Changing an antibody Fv against a CopG-domain protein

Target, a ribbon-helix-helix protein CopG domain-containing protein: MTEVAVSTRISRDTKALVEDLMREERIDRSAALRKLLHLGVDEYRRRKALDALAAGRVSFGEAAEIAGLTLWEFRELVKDRKVRWVAGGVVEDVKRGLGGR

Starting Fv: VH: EVQLQESGPSLVKPSQTLSLTCSVTGDYIIFWPWSWIRKFPGNKLEYMGYITDAGSTKYHPSLKSRISITRDTSKNQYYLQLNSVTTEDTATYYCARQPLRYWGQGTSVTVSS VL: DIVLTQSPATLSVTPGDSVSLSCRASQSVGNYLHWYQQKSHESPRLLIKYASKLLSGIPSRFSGSGSGTDFTLSINSVETEDFGMYFCQQSIEPIYTFGGGTKLEIK

Predicted complex (target, then binder):
């Protein structure tokens, strides 16, 4: 995998949290920062998927793709976040994909 | 751009375990669900199973007793293990990311004595 | 265990012809039906997702239609690069299934 370097400045409070993660998991600073960035990327994609679904811009299946989740993981995300949406066919897609068992 | 590459033996003896590796570059495996698919002689495709972004797995019912899909997130690799192979497991094996837009090149595996 | 039946098994055409390939599902898959092309010695290439959505980079001569149980892949004015195998695939269940394929060949 080709990786790139990125730099930025962070607050003292954020640095302290990074250092807490380093101690708790016994990892170096680069690994701790990468872990936090990956968590942020996941949350960003999931938020983007949920917003698109709620706005009716995409189908349920397309929203799951945006989130990087299976249909069944995405159903749980939608349920856990209490997202409401009413796009044509969306509620039926969820029932069909999951109600079949 | 994400790229997938299968690797492993091209010849396996009956009753042995087939072990394949999918090496992923251009994206992290923790962000997507990942699949194994095989194509038999005669062009029949069979979806074998997947591992999710969270590490959960689901397998084709006919393979459930002898298949295992695992991963190593530090190496950005995921793996297929198929136990107790027979000549009927001779196929080209593909790794792919869900939705099945990105596929590896495929690796041909022959099960023969 | 959703069975996808593709027809015809083989379709022989001359470049420039327009063709339609059929995929029939044993039960409804909604629009969770996808089409792939596979040429000799290559991996499958996703052409159309969700019955009718053409992937970026796929020529506009490809189109898909249908919902539920009956689906069609159409190629307007076949080009020589289009010859190969075509598969449909359902994603409405966690374990996907593929159709048996249609071979598109020259003649």
């Amino acid at each position: 995998m080709t990786e790139v370097a990125v730099s930025t400045r962070i607050s003292r409070d954020t640095k302290a949290l990074v250092e807490d993660l380093m101690r708790e998991e016994r990892i170096d600073r680069s690994a701790a920062l990468r872990k936090l960035l990956h968590l942020g990327v996941d949350e960003y994609r999931r938020r983007k998927a949920l917003d698109a679904l709620a706005a009716g811009r995409v189908s349920f299946g397309e929203a799951a793709e945006i989130a990087g989740l299976t249909l069944w993981e995405f159903r749980e995300l939608v349920k856990d976040r209490k997202v409401r949406w009413v796009a044509g066919g969306v509620v039926e897609d969820v029932k069909r994909g999951l109600g079949g068992r | 751009e994400v790229q997938l590459q299968e690797s492993g033996p091209s010849l396996v003896k009956p009753s042995q375990t087939l072990s394949l590796t999918c090496s992923v570059t251009g994206d992290y495996i923790i962000f997507w669900p990942w699949s194994w698919i095989r194509k038999f002689p005669g062009n029949k495709l069979e979806y074998m199973g997947y591992i999710t972004d969270a590490g959960s797995t689901k397998y084709h019912p006919s393979l459930k007793s002898r298949i295992s899909i695992t991963r190593d997130t530090s190496k950005n690799q995921y793996y297929l293990q198929l136990n107790s192979v027979t000549t009927e497991d001779t196929a080209t094996y593909y790794c792919a990311r869900q939705p099945l837009r990105y596929w590896g090149q495929g690796t041909s595996v022959t099960v023969s004595s | 265990d959703i069975v996808l039946t593709q027809s015809p098994a083989t379709l022989s055409v001359t470049p420039g012809d327009s063709v339609s390939l059929s995929c029939r599902a044993s039960q409804s898959v909604g629009n969770y039906l996808h089409w792939y092309q596979q040429k000799s010695h290559e991996s499958p290439r996703l052409l159309i997702k969700y019955a009718s959505k053409l992937l970026s980079g796929i020529p506009s001569r490809f189109s898909g239609s249908g919902s539920g149980t009956d689906f069609t892949l159409s190629i307007n004015s076949v080009e020589t690069e289009d010859f190969g195998m075509y598969f449909c695939q359902q994603s409405i269940e966690p374990i996907y299934t593929f159709g048996g394929g249609t071979k598109l060949e020259i003649k």

Binder residues carry the prefix H: (heavy) or L: (light), target residues carry none, and numbering is sequential along each chain. All structures and binding outcomes here were computational predictions, and none came from an assay.

In the starting model, CDR-H1 lay against the target's N-terminus and the helical stretch from His38 to Arg45, and reached the Gly68 to Thr70 loop. CDR-H2 met Arg46, Thr70 and Glu73. The light chain covered Gly61, Glu62, Glu65, Leu71 and Trp72, with L:Lys49 and L:Lys53 forming salt bridges to Glu65 and Glu62, respectively. Each mutant was compared with the working design, the best so far, which at first was the starting Fv.

Mutant 1. H:Asp53Thr/L:Ser91Ile was predicted to be strongly deleterious. H:Asp53 had formed a salt bridge with Arg46 while sitting near the like-charged Glu73, and L:Ser91 had grazed Leu71 and Trp72. The mutant gave no reliable binding geometry, and neither of the two branched replacements could be blamed individually.

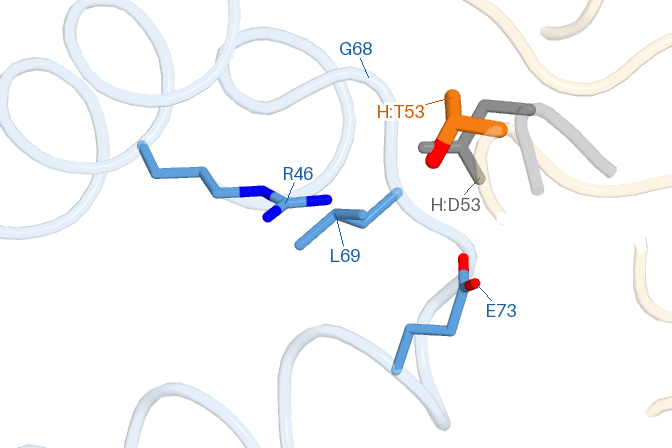
H:Asp53Thr beside Arg46, Gly68, Leu69 and Glu73, with the old side chain gray, the new one orange and target residues blue. In every panel, a dashed line is a polar contact in that particular model; the text follows the consensus of the predictions, so the two can differ.

Mutant 2. H:Tyr50Trp was a far poorer predicted binder. The CDR-H2 tyrosine had rested against Thr70, whereas the tryptophan mutant could not be placed with confidence. The larger indole may not have fitted the space beside this loop.

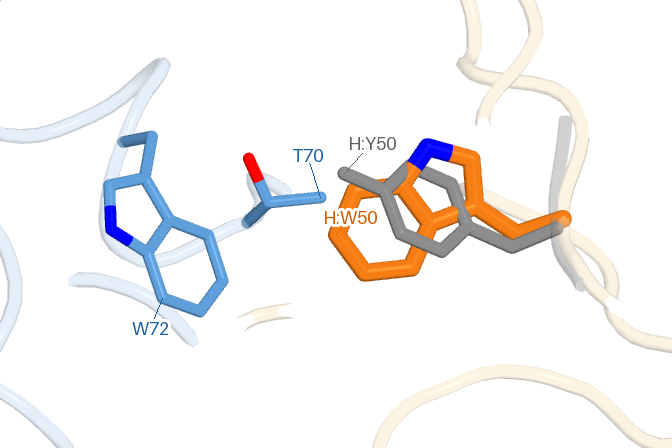
H:Tyr50Trp, overlaid on the earlier pose, with Thr70 and Trp72.

Mutant 3. H:Ala54Trp/L:Glu93Arg was expected to hurt binding severely. The original residues had only brushed the target, H:Ala54 at Glu73 and L:Glu93 at Trp72. No dependable complex emerged, so added bulk, the charge reversal or both could have been responsible.

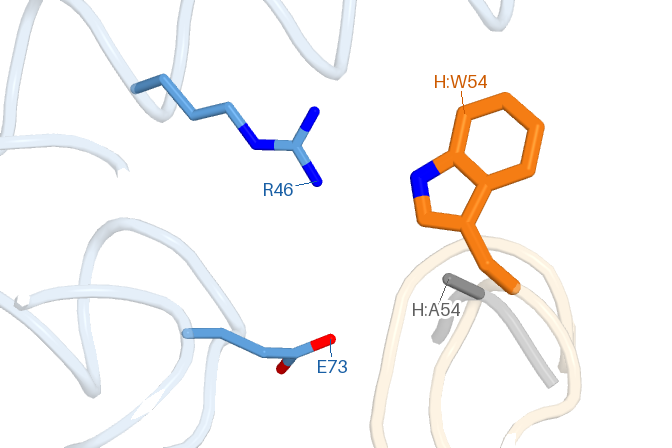
H:Ala54Trp, overlaid on the earlier pose, with Arg46 and Glu73.

Mutant 4. H:Trp32Ala/H:Pro33Trp was predicted to bind much worse. H:Trp32 had lain against Gly68, and H:Pro33 against Gly68, Leu69 and Thr70. Moving the large ring one position along while removing a rigid proline may have reshaped CDR-H1, although the resulting model was too uncertain to show it.

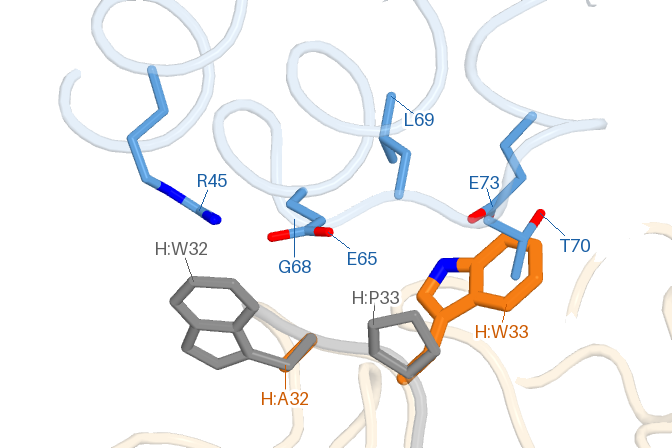
H:Trp32Ala/H:Pro33Trp, overlaid on the earlier pose, with Arg45, Gly68, Leu69 and Thr70.

Mutant 5. With L:Gly30Ser/L:Tyr32Leu, predicted binding was far worse. In CDR-L1, L:Gly30 had made no lasting contact, while L:Tyr32 had touched Gly61, Leu71 and the target's Asp93. The mutant's placement was unresolved. Losing the flat ring was a plausible cause, but so was losing glycine's backbone freedom.

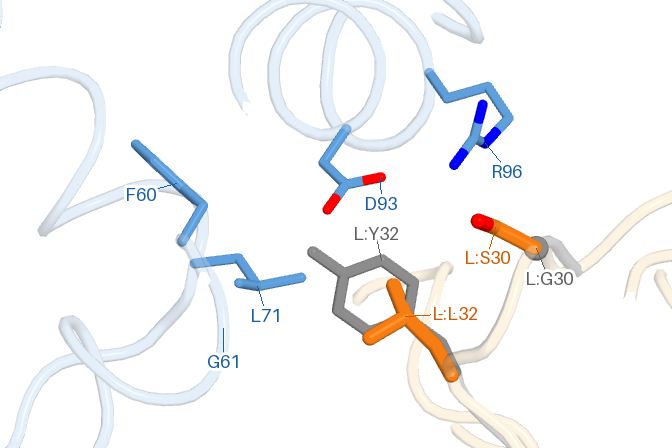
L:Gly30Ser/L:Tyr32Leu, overlaid on the earlier pose, with Gly61, Leu71 and the target's Asp93.

Mutant 6. H:Phe31Leu was predicted to be highly deleterious. The phenylalanine had nestled against His38, Val41, Asp42 and Arg45, with a backbone hydrogen bond to Arg45. Leucine yielded no convincing pose, suggesting that this helical surface needed a flat ring and that hydrophobicity alone was not enough.

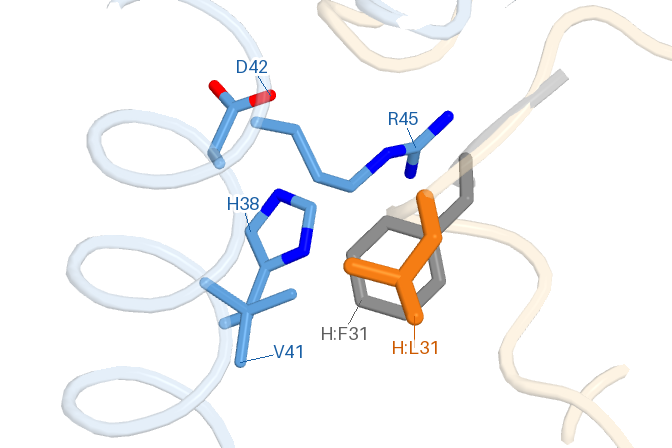
H:Phe31Leu with His38, Val41, Asp42 and Arg45.

Mutant 7. H:Tyr28Gly/H:Pro33Ile was a much poorer predicted binder. H:Tyr28 had contacted Met1 and His38 and hydrogen-bonded to Glu3, while H:Pro33 had met the Gly68 to Thr70 loop. Both changes could have loosened CDR-H1, but without a trustworthy structure their effects could not be separated.

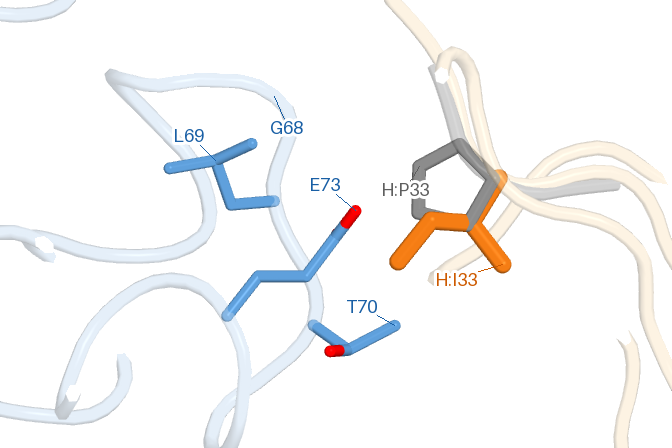
H:Pro33Ile, overlaid on the earlier pose, with Gly68, Leu69 and Thr70.

Mutant 8. H:Asp27Pro/H:Pro99Lys was expected to hurt considerably. H:Asp27 had skimmed Met1, and H:Pro99 in CDR-H3 had leaned on Glu65. Lysine might in principle have paired with that glutamate, but no well-defined complex appeared. Adding one proline and removing another may have disturbed either loop.

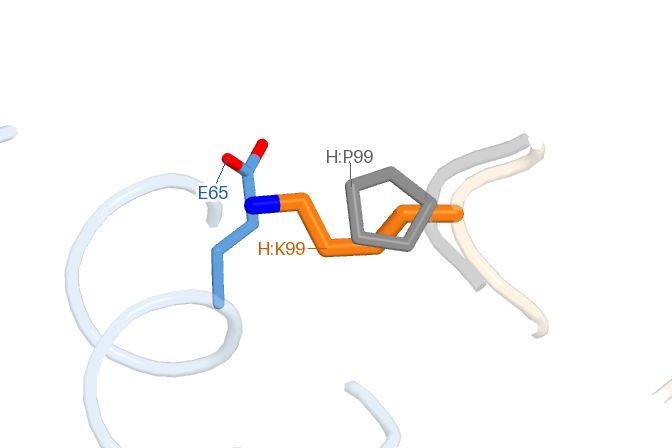
H:Pro99Lys, overlaid on the earlier pose, with Glu65.

Mutant 9. H:Tyr28Phe was predicted to bind far worse. Phenylalanine retained the ring that had met Met1 and His38 but lacked the hydroxyl, and the model no longer settled on a binding mode. This pointed to the hydrogen bond with Glu3 as an important contact.

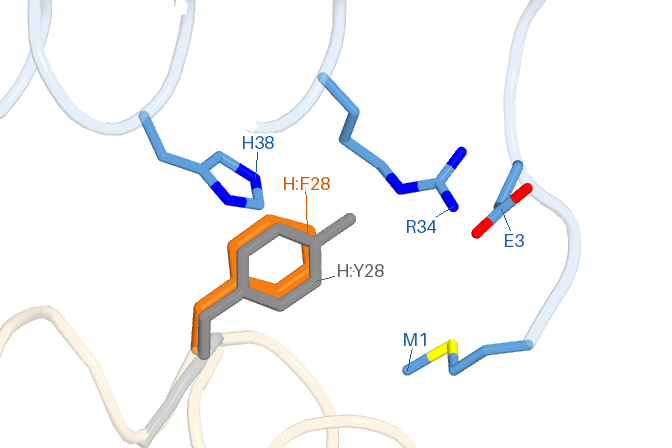
H:Tyr28Phe with Met1, Glu3 and His38.

Mutant 10. H:Asp53Arg was predicted to be roughly neutral and was not kept. Aspartate had paired with Arg46 near the repelling Glu73. Arginine instead paired with Asp42, hydrogen-bonded to the Ala67 backbone and touched Gly68 and Leu69, but it lay close to the like charges of Arg45 and Arg46. H:Phe31 also lost its contact with Asp42. Either charge seemed to bring both attraction and repulsion here.

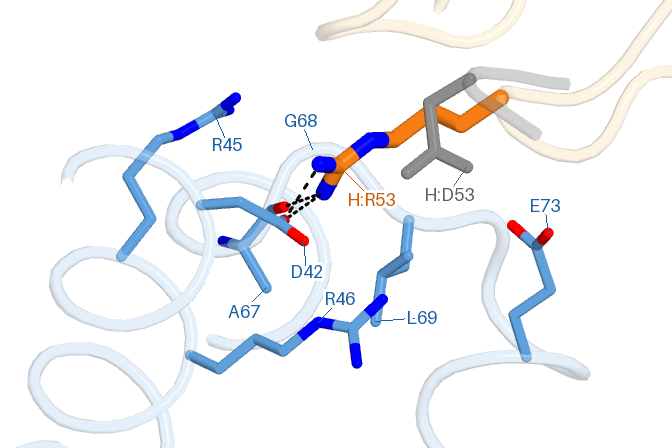
H:Asp53Arg with Asp42, Arg45, Arg46, Ala67, Gly68, Leu69 and Glu73.

Mutant 11. L:Tyr32Trp was a substantially poorer predicted binder. Tyrosine had fitted against Gly61, Leu71 and the target's Asp93, whereas tryptophan left the docking uncertain. Together with mutant 5, this suggested a need for tyrosine's particular shape or hydroxyl, though only this mutant isolated the position.

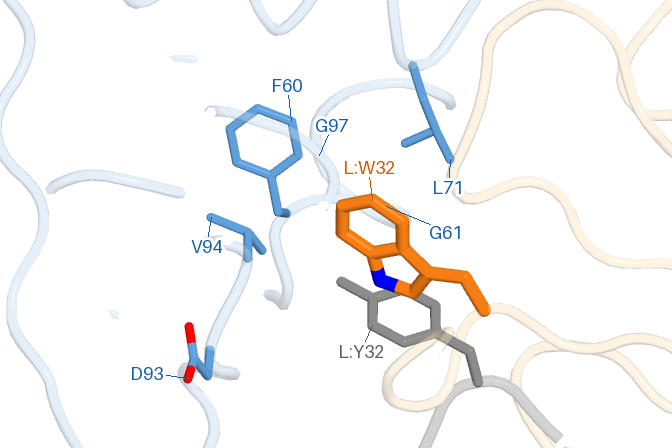
L:Tyr32Trp with Gly61, Leu71 and the target's Asp93.

Mutant 12. H:Asp53Ser was predicted to be beneficial and became the working design. Serine gave up the Arg46 salt bridge, escaped the repulsion from Glu73 and only lightly touched Gly68 and Leu69. Elsewhere, H:Tyr28 lost contact with His38. A small uncharged residue apparently suited these mixed charges. The similar threonine in mutant 1 was no clean comparison, because it had come with L:Ser91Ile.

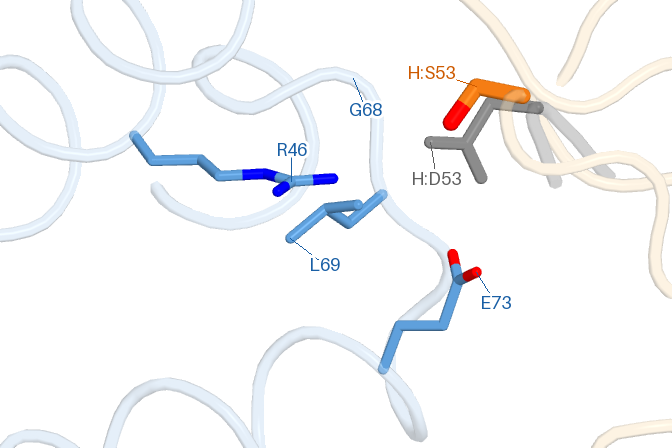
H:Asp53Ser with Arg46, Gly68, Leu69 and Glu73.

Mutant 13. L:Pro94Asp was expected to hurt binding. The CDR-L3 proline had sat against Trp72, and aspartate kept that contact while adding a hydrogen bond to it. The extra bond evidently did not compensate, perhaps because proline had stiffened the loop or offered a better nonpolar face.

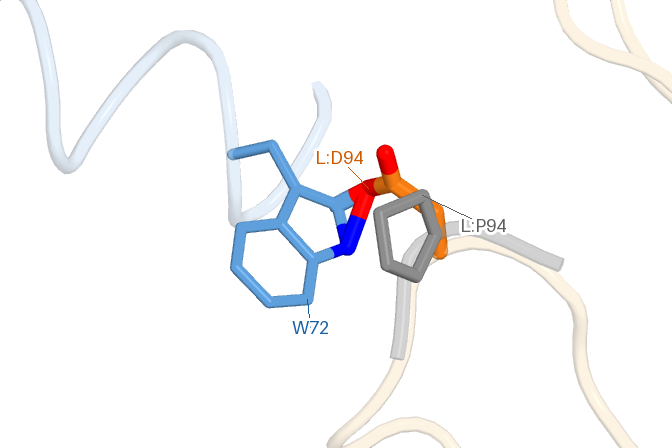
L:Pro94Asp with Trp72.

Mutant 14. L:Pro94Asn was predicted to bind worse. Like aspartate, asparagine both touched Trp72 and hydrogen-bonded to it. Since an uncharged amide also fell short, the loss of proline was a likelier explanation than negative charge.

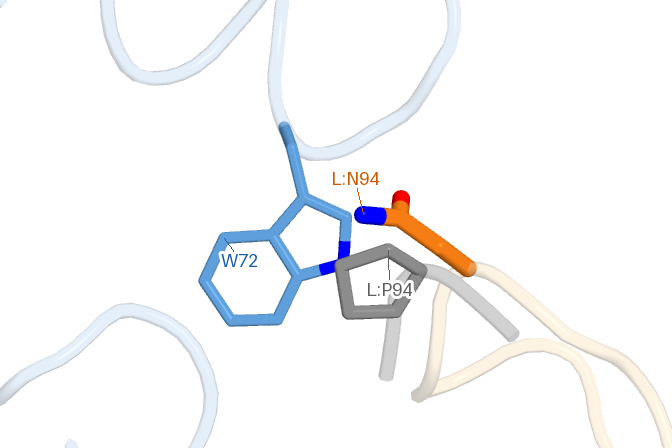
L:Pro94Asn with Trp72.

Mutant 15. H:Trp32Asp/H:Ser53Met was predicted to be severely deleterious. In the working design, H:Trp32 had pressed against Arg45 and Gly68, and H:Ser53 had just reached Gly68 and Leu69. The mutant lacked a credible pose. Removing the indole may have been costly, but methionine's share was unknown.

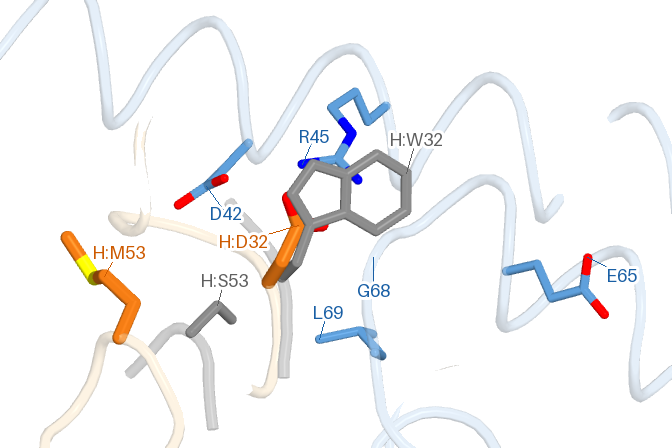
H:Trp32Asp/H:Ser53Met, overlaid on the earlier pose, with Arg45, Gly68 and Leu69.

Mutant 16. H:Tyr50Lys was a far poorer predicted binder. A flexible, charged chain replaced the ring against Thr70, and no clear arrangement of the complex resulted. Since tryptophan had also fared badly, the position seemed to need a ring of about tyrosine's size.

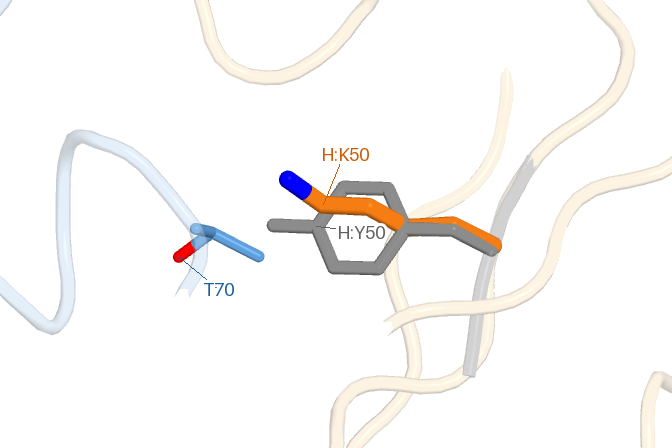
H:Tyr50Lys, overlaid on the earlier pose, with Thr70.

Mutant 17. H:Phe31His/L:Ala51Thr was predicted to bind better and became the working design. Phenylalanine had contacted His38, Val41 and Asp42. Histidine lay against His38, Val41 and Arg45 and hydrogen-bonded to His38 and Asp42, although the backbone bond to Arg45 was lost. H:Tyr28 regained His38 and H:Thr52 gained a hydrogen bond to Glu73, while H:Pro33 lost Gly68 and Leu69. Unlike leucine, histidine preserved a flat ring, and its polarity plausibly suited this helix. Neither residue at L:51 made a lasting target contact, but no mutant separated the two changes.

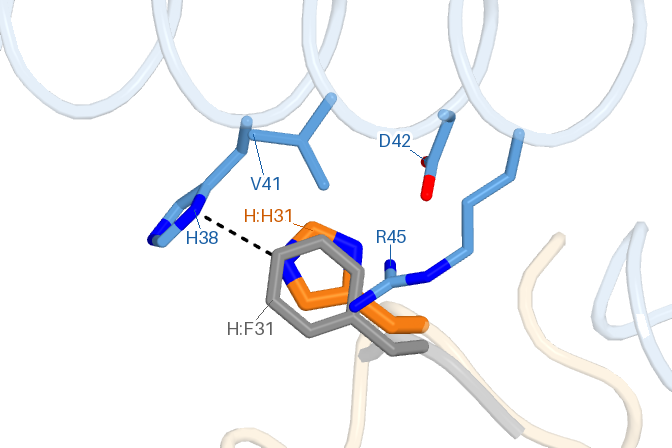
H:Phe31His with His38, Val41, Asp42 and Arg45.

Mutant 18. H:Trp32Asn/L:Pro94Tyr was expected to hurt greatly. Asparagine replaced the indole's contacts with Arg45 and Gly68 by a hydrogen bond to Arg45, while tyrosine, like proline, lay against Trp72. H:His31 gained a backbone bond to Arg45, and H:Pro33 recovered Gly68 and Leu69. These gains presumably could not offset losing the tryptophan, the proline or both.

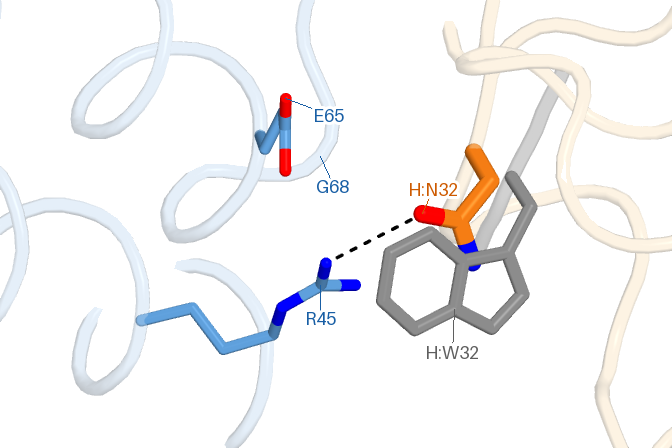
H:Trp32Asn with Arg45, Glu65 and Gly68.

The best design overall was mutant 17, which carried H:Phe31His/H:Asp53Ser/L:Ala51Thr relative to the starting Fv: VH: EVQLQESGPSLVKPSQTLSLTCSVTGDYIIHWPWSWIRKFPGNKLEYMGYITSAGSTKYHPSLKSRISITRDTSKNQYYLQLNSVTTEDTATYYCARQPLRYWGQGTSVTVSS VL: DIVLTQSPATLSVTPGDSVSLSCRASQSVGNYLHWYQQKSHESPRLLIKYTSKLLSGIPSRFSGSGSGTDFTLSINSVETEDFGMYFCQQSIEPIYTFGGGTKLEIK

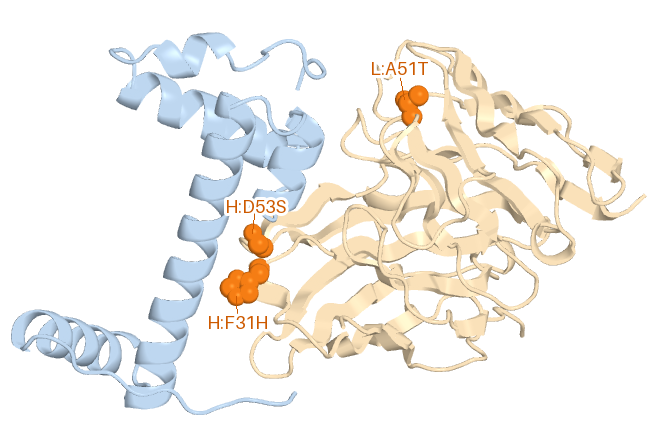
The whole final complex, with the target pale blue, the binder pale orange and side chains that differ from the start as orange spheres.

This design was a far better predicted binder than the starting Fv, with moderate confidence in its interface. Its model also showed a salt bridge between L:Glu93 and Arg101.

For this target, the predictions favored flat rings matched to their surroundings: tyrosine at H:28 with its hydroxyl available to Glu3, tyrosine at H:50 against Thr70, and tyrosine at L:32 against Gly61 and Leu71. The best design offered histidine at H:31 to His38 and Asp42, though that change came with L:Ala51Thr. Small, neutral serine was favored at H:53 amid the mixed charges, and proline at L:94 against Trp72. H:Trp32, H:Pro33 and H:Pro99 also appeared worth keeping, but were changed only in double mutants. L:Lys49, L:Tyr50 and L:Lys53 complemented the acidic Glu62 and Glu65 patch and went untested.

The predictions argued against enlarging the H:50 and L:32 tyrosines to tryptophan, replacing interface rings with aliphatic side chains, removing the H:28 hydroxyl, or trading a well-seated proline for an extra hydrogen bond.